# Fitting a minibinder to the loops and strands of a bacterial mucin-binding protein

This site on a bacterial mucin-binding protein offers few charges to pair with. It is mostly loop, rich in valine, proline and small polar residues, so a binder has to cover small nonpolar groups while finding partners for exposed backbone.

Target: MNPTDPQTPGAPINPDEPNGPKWPISTNYDKTVNETVSYVDQNGHVVAKQHTDSVNFTRTVVVDNVTGEVITSGAGTTAWTATNGDTTFDAVVSPVVPGSVADKAQTAAVTDLNADSADVNETVTYTKVGSLVPS

Starting binder: MFKDVEIYGAEKPDGTTLLQGPIIKDEDGEPVAKFPAYVTLDKNKNITEIIYAAQEEATEEEKKEGKKELSEAIKEYLAQ

Structure prediction before any mutation:
Amino acid sequence: MNPTDPQTPGAPINPDEPNGPKWPISTNYDKTVNETVSYVDQNGHVVAKQHTDSVNFTRTVVVDNVTGEVITSGAGTTAWTATNGDTTFDAVVSPVVPGSVADKAQTAAVTDLNADSADVNETVTYTKVGSLVPS
Amino acid sequence: MFKDVEIYGAEKPDGTTLLQGPIIKDEDGEPVAKFPAYVTLDKNKNITEIIYAAQEEATEEEKKEGKKELSEAIKEYLAQ
């Protein structure tokens, strides 16, 4: 199975046997890794619209069409591949908020993402300050 | 050069400084960051990095003026 197969994930393999073995759920062959960057003040109040991004990974899995078992030891199950070759969250420049300072100018880039990578959740914290120059 | 150009930042415990700006006023008097940047200073006050923030709505003339205002604000800060 892969994202382009006509089989419905989690549905009975035999429609006449509604309690019988089922097709595997889509996360066996289609995974997404998400990035969220939140921009907040020291009280947790939002000061700018969050940044979001995602990368997607797919593979083809071999499924036993009697049991619904995913077979990962066989030559027919492929390695995970990144959709469009995208395995990176680029550095995200923090918005400049007048009267406040961000604690970092940008997030670190996250490279070499794979299908088992955790979601990336970053927070940029803003502090209200006075101007450093009078002009 | 516009009056009331501002720059913000704080010195970190390691002696580096992250400056951000310039902040200018729009036609309604509201503070805005039309073409801001983050400027990193080392502990000797040398610029080590400049990161321009995205300003998709700024004209080329506004970008040119913003870079000039940023340079002048940094010089003023360093002269203190």
């Amino acid at each position: 199975m892969n994202p382009t197969d006509p089989q419905t994930p989690g549905a009975p393999i035999n429609p006449d046997e509604p309690n019988g073995p089922k097709w595997p759920i889509s996360t066996n062959y289609d995974k997404t890794v998400n990035e969220t960057v939140s921009y907040v003040d020291q009280n947790g109040h939002v000061v700018a619209k969050q940044h979001t991004d995602s990368v997607n990974f797919t593979r083809t899995v071999v499924v036993d069409n009697v049991t619904g078992e995913v077979i990962t030891s066989g030559a027919g199950t492929t390695a995970w591949t990144a959709t469009n070759g995208d395995t990176t969250f680029d550095a995200v420049v923090s918005p400049v908020v007048p009267g406040s300072v961000a604690d970092k100018a940008q997030t670190a880039a996250v490279t070499d993402l794979n299908a088992d990578s955790a979601d990336v959740n970053e927070t940029v914290t803003y502090t209200k300050v006075g101007s450093l120059v009078p002009s | 050069m516009f009056k009331d150009v501002e720059i913000y930042g704080a010195e970190k415990p390691d002696g580096t400084t992250l400056l951000q700006g310039p902040i200018i006023k729009d036609e309604d008097g509201e503070p805005v960051a039309k073409f801001p940047a983050y400027v990193t200073l080392d502990k000797n006050k040398n610029i080590t990095e400049i990161i321009y923030a995205a300003q998709e709505e700024a004209t080329e003339e506004e970008k040119k003026e913003g870079k000039k205002e940023l340079s002048e604000a940094i010089k003023e800060y360093l002269a203190q």

The structures and binding outcomes here are all computed, and none has been measured.

The binder has 80 residues, and every residue named from position 93 upward belongs to the target. Its first strand pairs with target S131 and L132, its sheet covers the stretch from V93 to Q106, and its helix meets L132 and V133. Each round mutates the parent, the best design so far.

## The strand edge and the chain ends

Round 1 is G9F+Q20M. Binder G9 grazes V101 and L132, while Q20 rests on V101 and hydrogen-bonds to the A102 backbone. With the binder so modified, its predicted affinity falls. F9 meets G130 and M20 meets V96, but the bonds from position 20 to A102 and from I7 to S131 disappear. The ring may disturb strand pairing, though either mutation could be responsible.

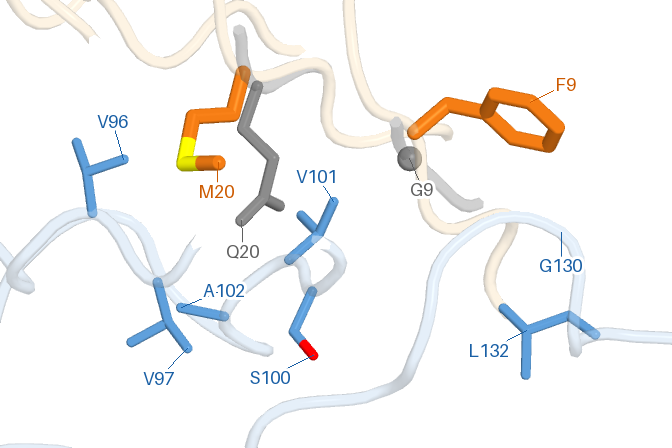
G9F+Q20M near target V96, V101, A102 and G130, with old side chains gray, new ones orange and target residues blue. Each close-up shows one of several predicted models, with close polar atoms joined by dashes; the description keeps to bonds found in a majority of the models.

Round 2 tries Y8F, where the tyrosine lies against target G99, V129, G130 and S131. Binding drops sharply, per model. F8 keeps all of these except G130. Only a hydroxyl is removed, so it seems to matter, but it has no identified hydrogen bond in the parent and the contacts do not explain so large a loss.

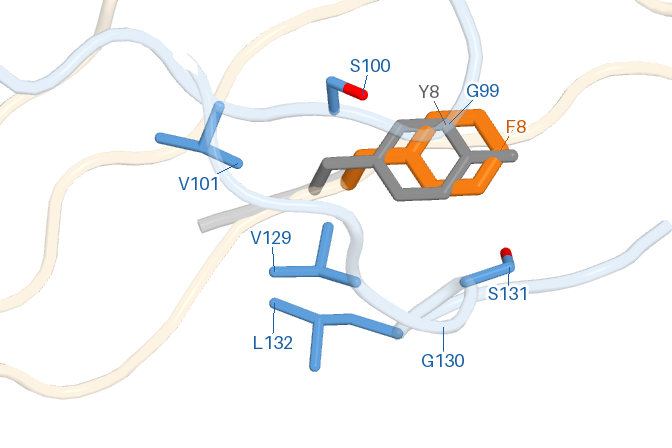
Y8F beside target G99, V129, G130 and S131.

Round 3 is K3R+D4S. K3 brushes target S135, and D4 has no stable partner. For predicted binding, the pair is detrimental. R3 makes no lasting contact and S4 only skims S135, changes too small to explain the result.

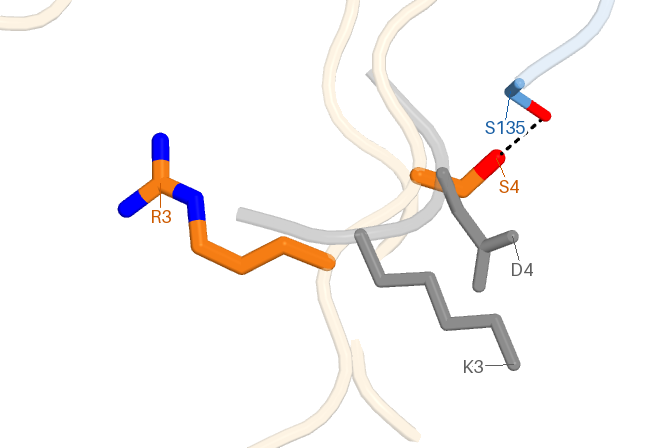
K3R+D4S near target S135.

Round 4 is V5Y+Q80F. V5 lightly touches target V133 and P134, and Q80 hydrogen-bonds to the L132 backbone. Once these are introduced, the modelled interaction weakens. Neither ring settles on the target, so the pair apparently gives up a polar contact for nothing.

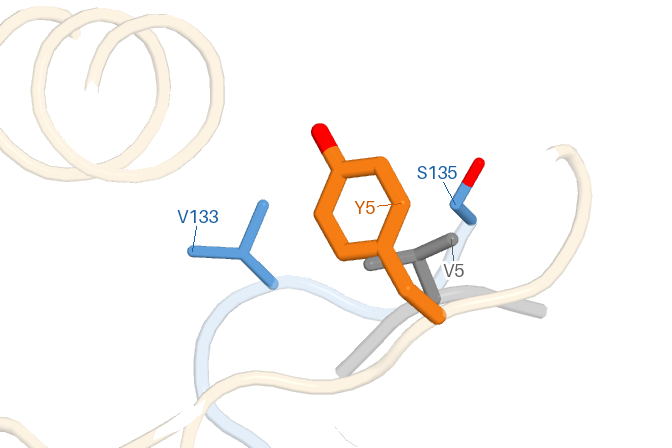
V5Y, from V5Y+Q80F, near target V133 and S135.

Round 5 is K12N+Q80F, changing a lysine that grazes target D103 and again the glutamine bonded to L132. The computed call: much worse. No reliable bound arrangement emerges, so there are no contacts to interpret. Asparagine removes a possible attraction to D103 and phenylalanine cannot make the Q80 side-chain bond, but their effects cannot be separated.

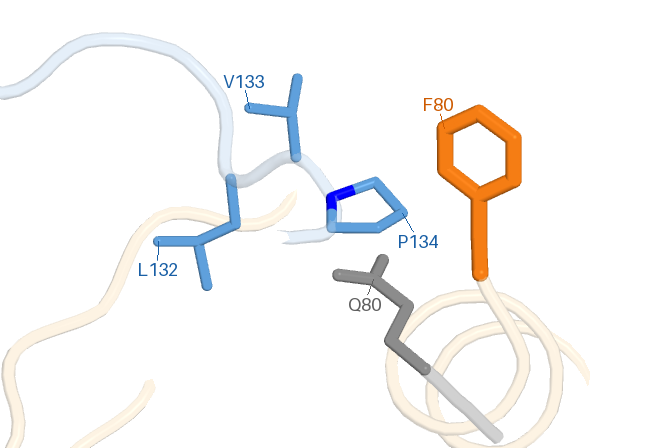
Q80F, from K12N+Q80F, beside target L132, V133 and P134.

Round 6 modifies the binder through L19F, at a leucine just within reach of target L132. Predicted affinity falls. F19 finds no steady partner, and despite gains at V96 and V101, the I7–S131 and Q80–L132 hydrogen bonds go, along with the E76–V133 contact. The leucine may support this edge indirectly.

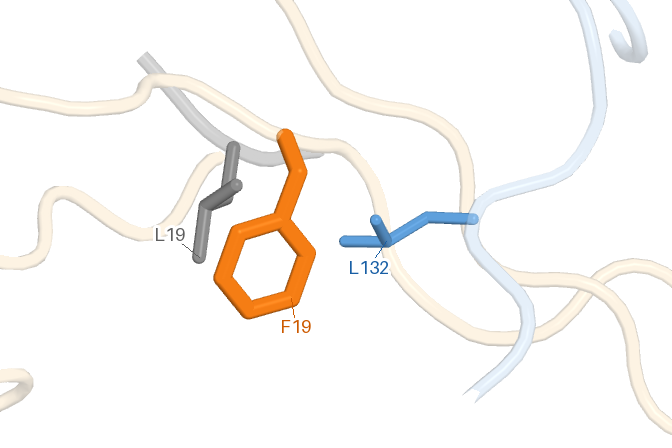
L19F near target L132.

## The middle of the sheet

Round 7 tries A10M+Q20E. A10 has no stable target contact, and Q20 touches V101 and bonds to the A102 backbone. Binding rises, per model, and this design becomes the parent. M10 reaches T127, while E20 keeps V101 but loses the A102 bond; the I7–S131 bond also goes. Methionine's added nonpolar coverage may outweigh these losses, though neither mutation is tested alone.

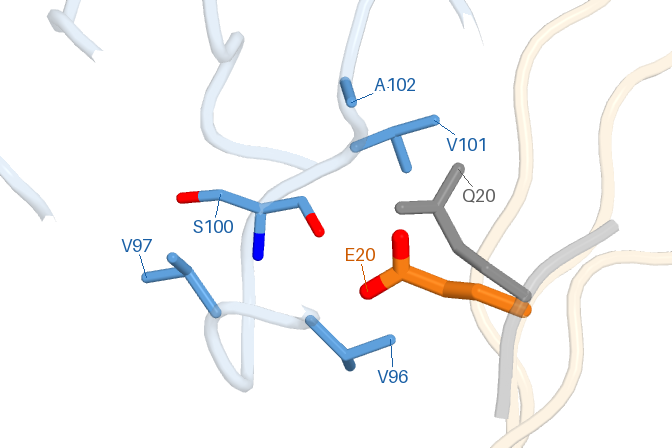
Q20E, from A10M+Q20E, near target V96, V101 and A102.

Round 8 is Y38W. Y38 covers target V93, S94, V96, A102 and A105 and hydrogen-bonds to the backbone of S94 and P95. The mutation is predicted to be beneficial and is carried forward. W38 gives up V93 and the P95 bond, keeps the S94 bond, and reaches V101 and Y126. Nearby, L18 gains V101, and E20 gains V96 and a bond to the G99 backbone. The broader indole probably fills this nonpolar patch better while still offering a hydrogen-bond donor.

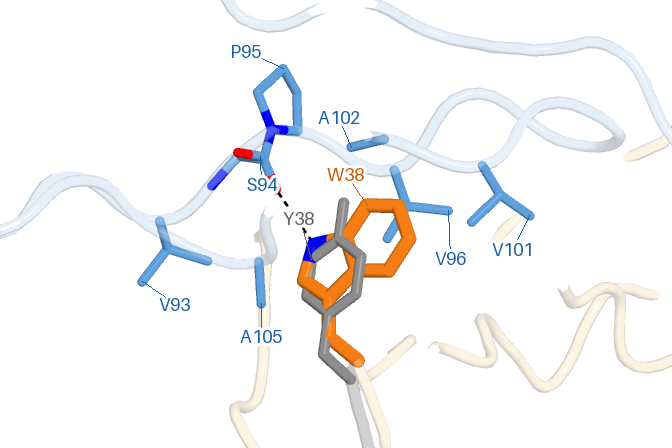
Y38W among target S94, V96, V101, A102 and A105.

Round 9 is L18I+E76A. L18 spans target V101, K104 and A105, and E76 leans on V133. With both introduced, the computed interaction weakens. I18 retains only V101, and A76 no longer holds V133. Earlier branching at one position and a shorter side chain at the other plausibly leave target surface uncovered.

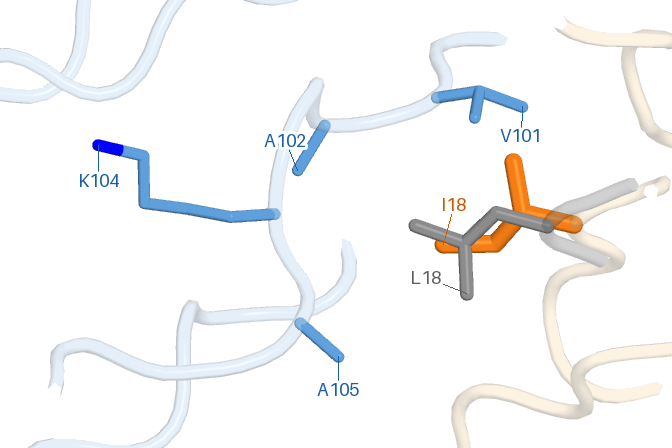
L18I, from L18I+E76A, near target V101, K104 and A105.

## The helix and the far side of the sheet

Round 10 is Y77V, at a helix residue resting on target L132. The predicted call: much worse. V77 still touches L132 and Q80 gains P134, but the I7–L132, E76–V133 and D4–S135 contacts vanish. The large ring may brace helix and first strand together around the target's tail.

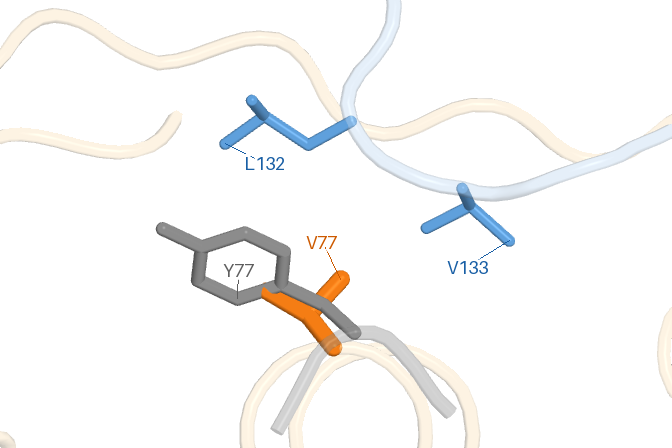
Y77V beside target L132 and V133.

Round 11 modifies the binder through A53P, in a loop that skims target V93, S94 and V96. Predicted affinity holds steady, and the parent stays. P53 sits more firmly on V93 and V96, but among other shifts I7 loses L132 and D4 loses S135. Gains and losses may cancel.

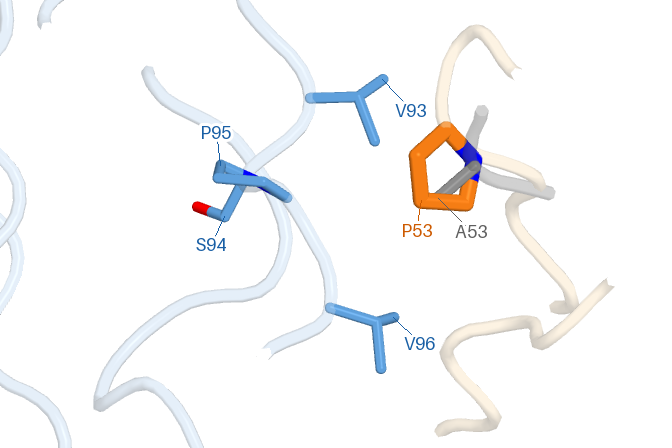
A53P near target V93, S94 and V96.

Round 12 tries I51W, where isoleucine fits against target V93 and Q106. Binding drops steeply, per model, and the complex has no dependable geometry. An indole is probably too bulky for this space.

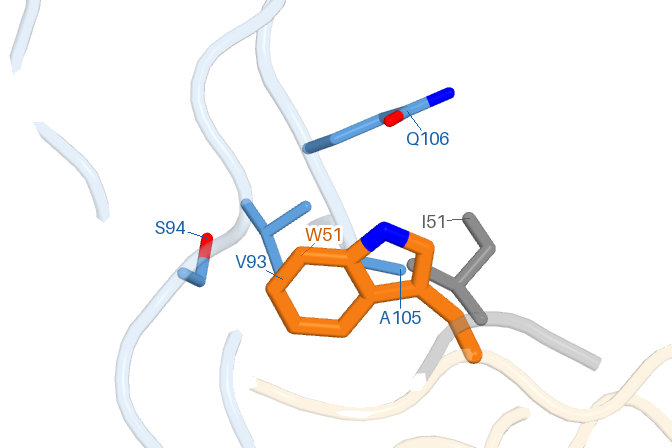
I51W near target V93 and Q106, with the variant overlaid on the parent's pose.

Round 13 is L18M+A73M. L18 covers target V101, K104 and A105, and A73 grazes V133. For predicted binding, the pair is strongly detrimental. M18 keeps the leucine's partners, while M73 has no steady one. Some contacts form elsewhere, but I7–V133, I23–P98 and D4–S135 are lost. A longer residue at 73 might shift the helix, though the contacts do not single out either mutation.

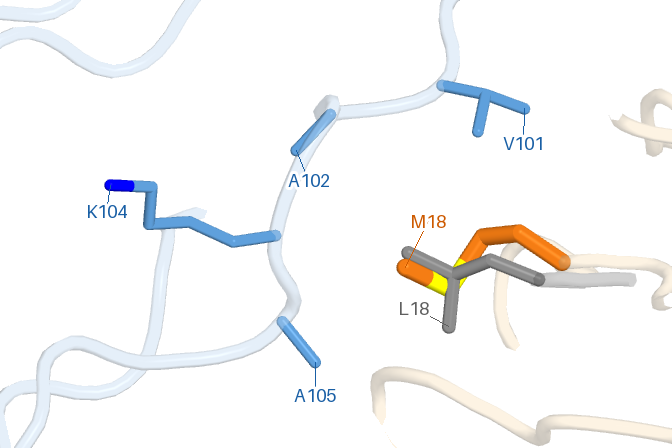
L18M, from L18M+A73M, against target V101, K104 and A105.

## Around the target's tail and central patch

Round 14 is E6D+E76D. E6 touches target S131, and E76 touches V133. Once both are shortened, the modelled interaction persists essentially unaltered, and the parent is kept. D6 adds a hydrogen bond to S131 and Q80 gains P134, while D76 only brushes V133. These peripheral positions seem to tolerate shorter acids, or their effects offset each other.

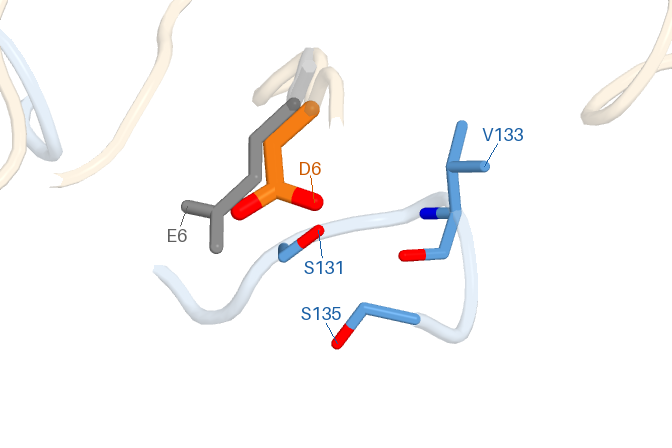
E6D, from E6D+E76D, near target S131 and V133.

Round 15 is W38Y+A73V. W38 bonds to target S94 and covers the patch from V96 to Y126, while A73 just reaches V133. The computed call: worse. V73 rests on V133 and Y38 recovers V93 and the P95 bond, but position 38 loses V101 and Y126, and E20 loses V96 and its G99 bond. This largely reverses round 8, suggesting that losing tryptophan is the main cost.

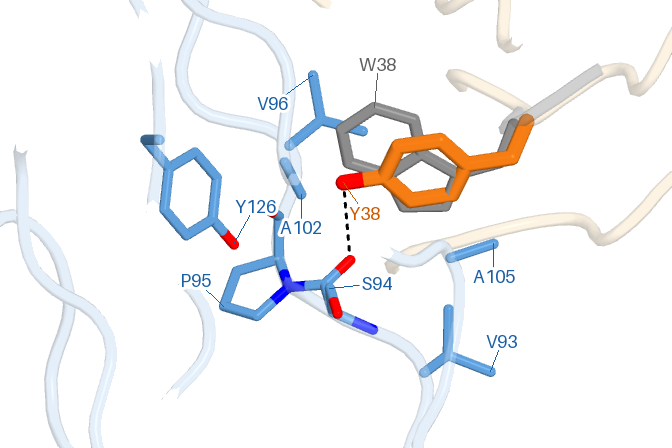
W38Y, from W38Y+A73V, among target S94, P95, V96 and Y126.

Round 16 modifies the binder through L18W+A33V. L18 lies on target V101, K104 and A105, and A33 skims V96 and P98. Predicted affinity falls steeply. W18 trades K104 for a bond to the A102 backbone, V33 meets P98, and Y77 gains contacts on the tail. However, I7 loses packing on L132 and V133, and D4 loses S135. The added bulk may tilt the binder away from its strand-edge fit.

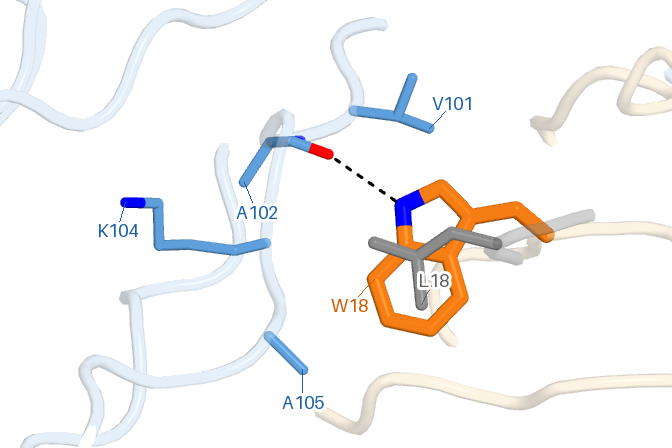
L18W, from L18W+A33V, near target V101, A102, K104 and A105.

## The first strands and the P98 loop

Round 17 tries G9W+Y52W. G9 sits close to target V101, V129 and L132, and Y52 grazes V93. Binding drops heavily, per model. Neither tryptophan makes more than glancing contact, and I7 loses both its packing and its backbone pairing with L132. As in round 1, a ring at position 9 may crowd the paired strands, although it again comes with another mutation.

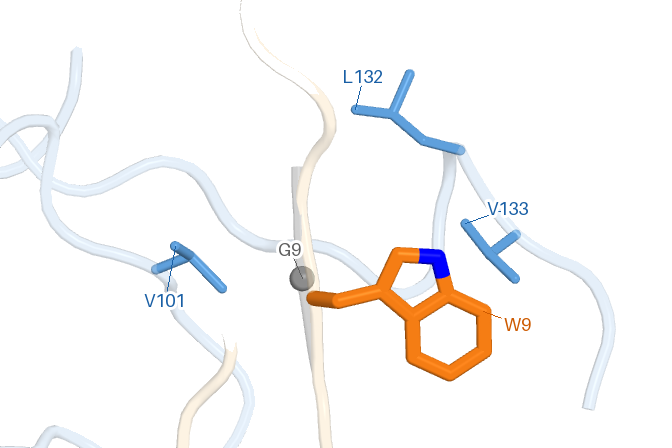
G9W, from G9W+Y52W, near target V101, L132 and V133.

Round 18 is L19R, at the leucine that lightly meets target L132. It is predicted to be severely detrimental, and no trustworthy complex is obtained. Given that phenylalanine also loses ground, this position likely needs leucine's shape as well as its nonpolar character, perhaps for the binder's own packing.

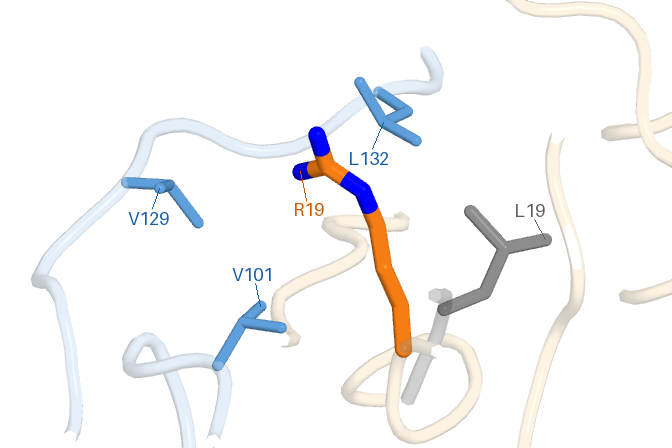
L19R near target V101, V129 and L132, with the variant overlaid on the parent's pose.

Round 19 is I23M, where isoleucine rests on target P98. Once it is introduced, the computed interaction weakens greatly. M23 still meets P98 and E20 gains a bond to the S100 backbone, but I7–L132, E76–V133 and D4–S135 are lost. Branched isoleucine may hold the sheet more firmly, though the local contacts do not explain the size of the drop.

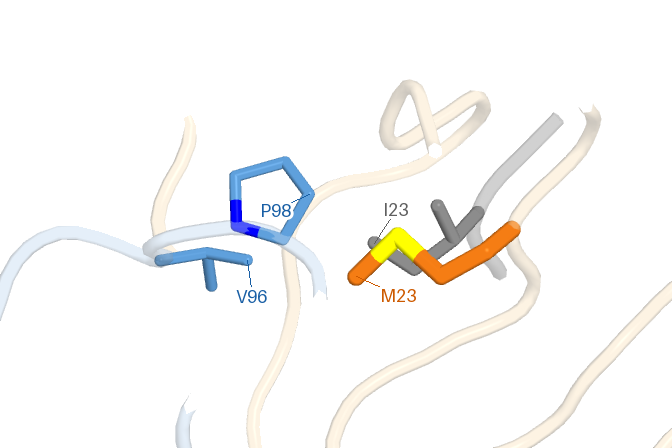
I23M beside target V96 and P98.

## What the target asks of a binder

The best design is the round 8 parent, carrying A10M+Q20E+Y38W. Its interface is confidently modelled, and it is predicted to bind far better than the start.

Final binder: MFKDVEIYGMEKPDGTTLLEGPIIKDEDGEPVAKFPAWVTLDKNKNITEIIYAAQEEATEEEKKEGKKELSEAIKEYLAQ

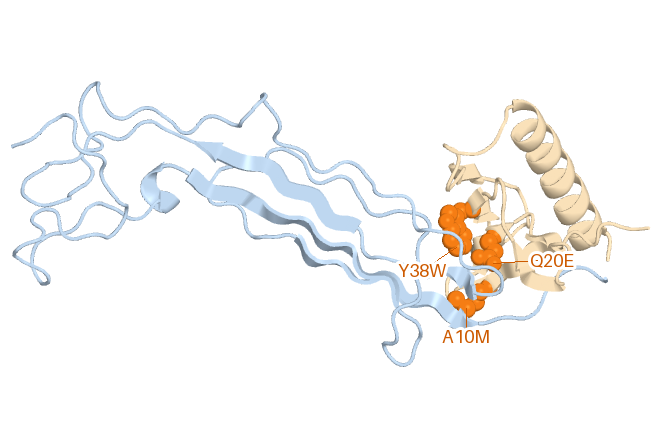
The final complex, with the target pale blue, the binder pale orange and side chains that differ from the start as orange spheres.

At the central patch, the predictions favor tryptophan at binder position 38, covering target V96, V101, A102, A105 and Y126 while bonding to the S94 backbone. Around it they favor moderate aliphatic residues: I51 against V93 and Q106, I23 against P98, and, less certainly because it was never changed alone, L18 across V101, K104 and A105. M10 and E20 are favored as a pair, with methionine on V101 and T127 and glutamate bonding to the G99 backbone.

At the target's tail, they favor keeping the I7 backbone paired with S131 and L132, tyrosines at 8 and 77, and leucine at 19. Glycine at 9 and glutamine at 80 are also worth retaining, although that evidence comes from paired mutations.

The changes to avoid, by these predictions, are bulk at 51 or beside the paired strand, a ring or charge at 19, and trimming either of those tyrosines. A new local contact is no guarantee of better predicted binding, and it often comes with a looser hold on target L132 and V133.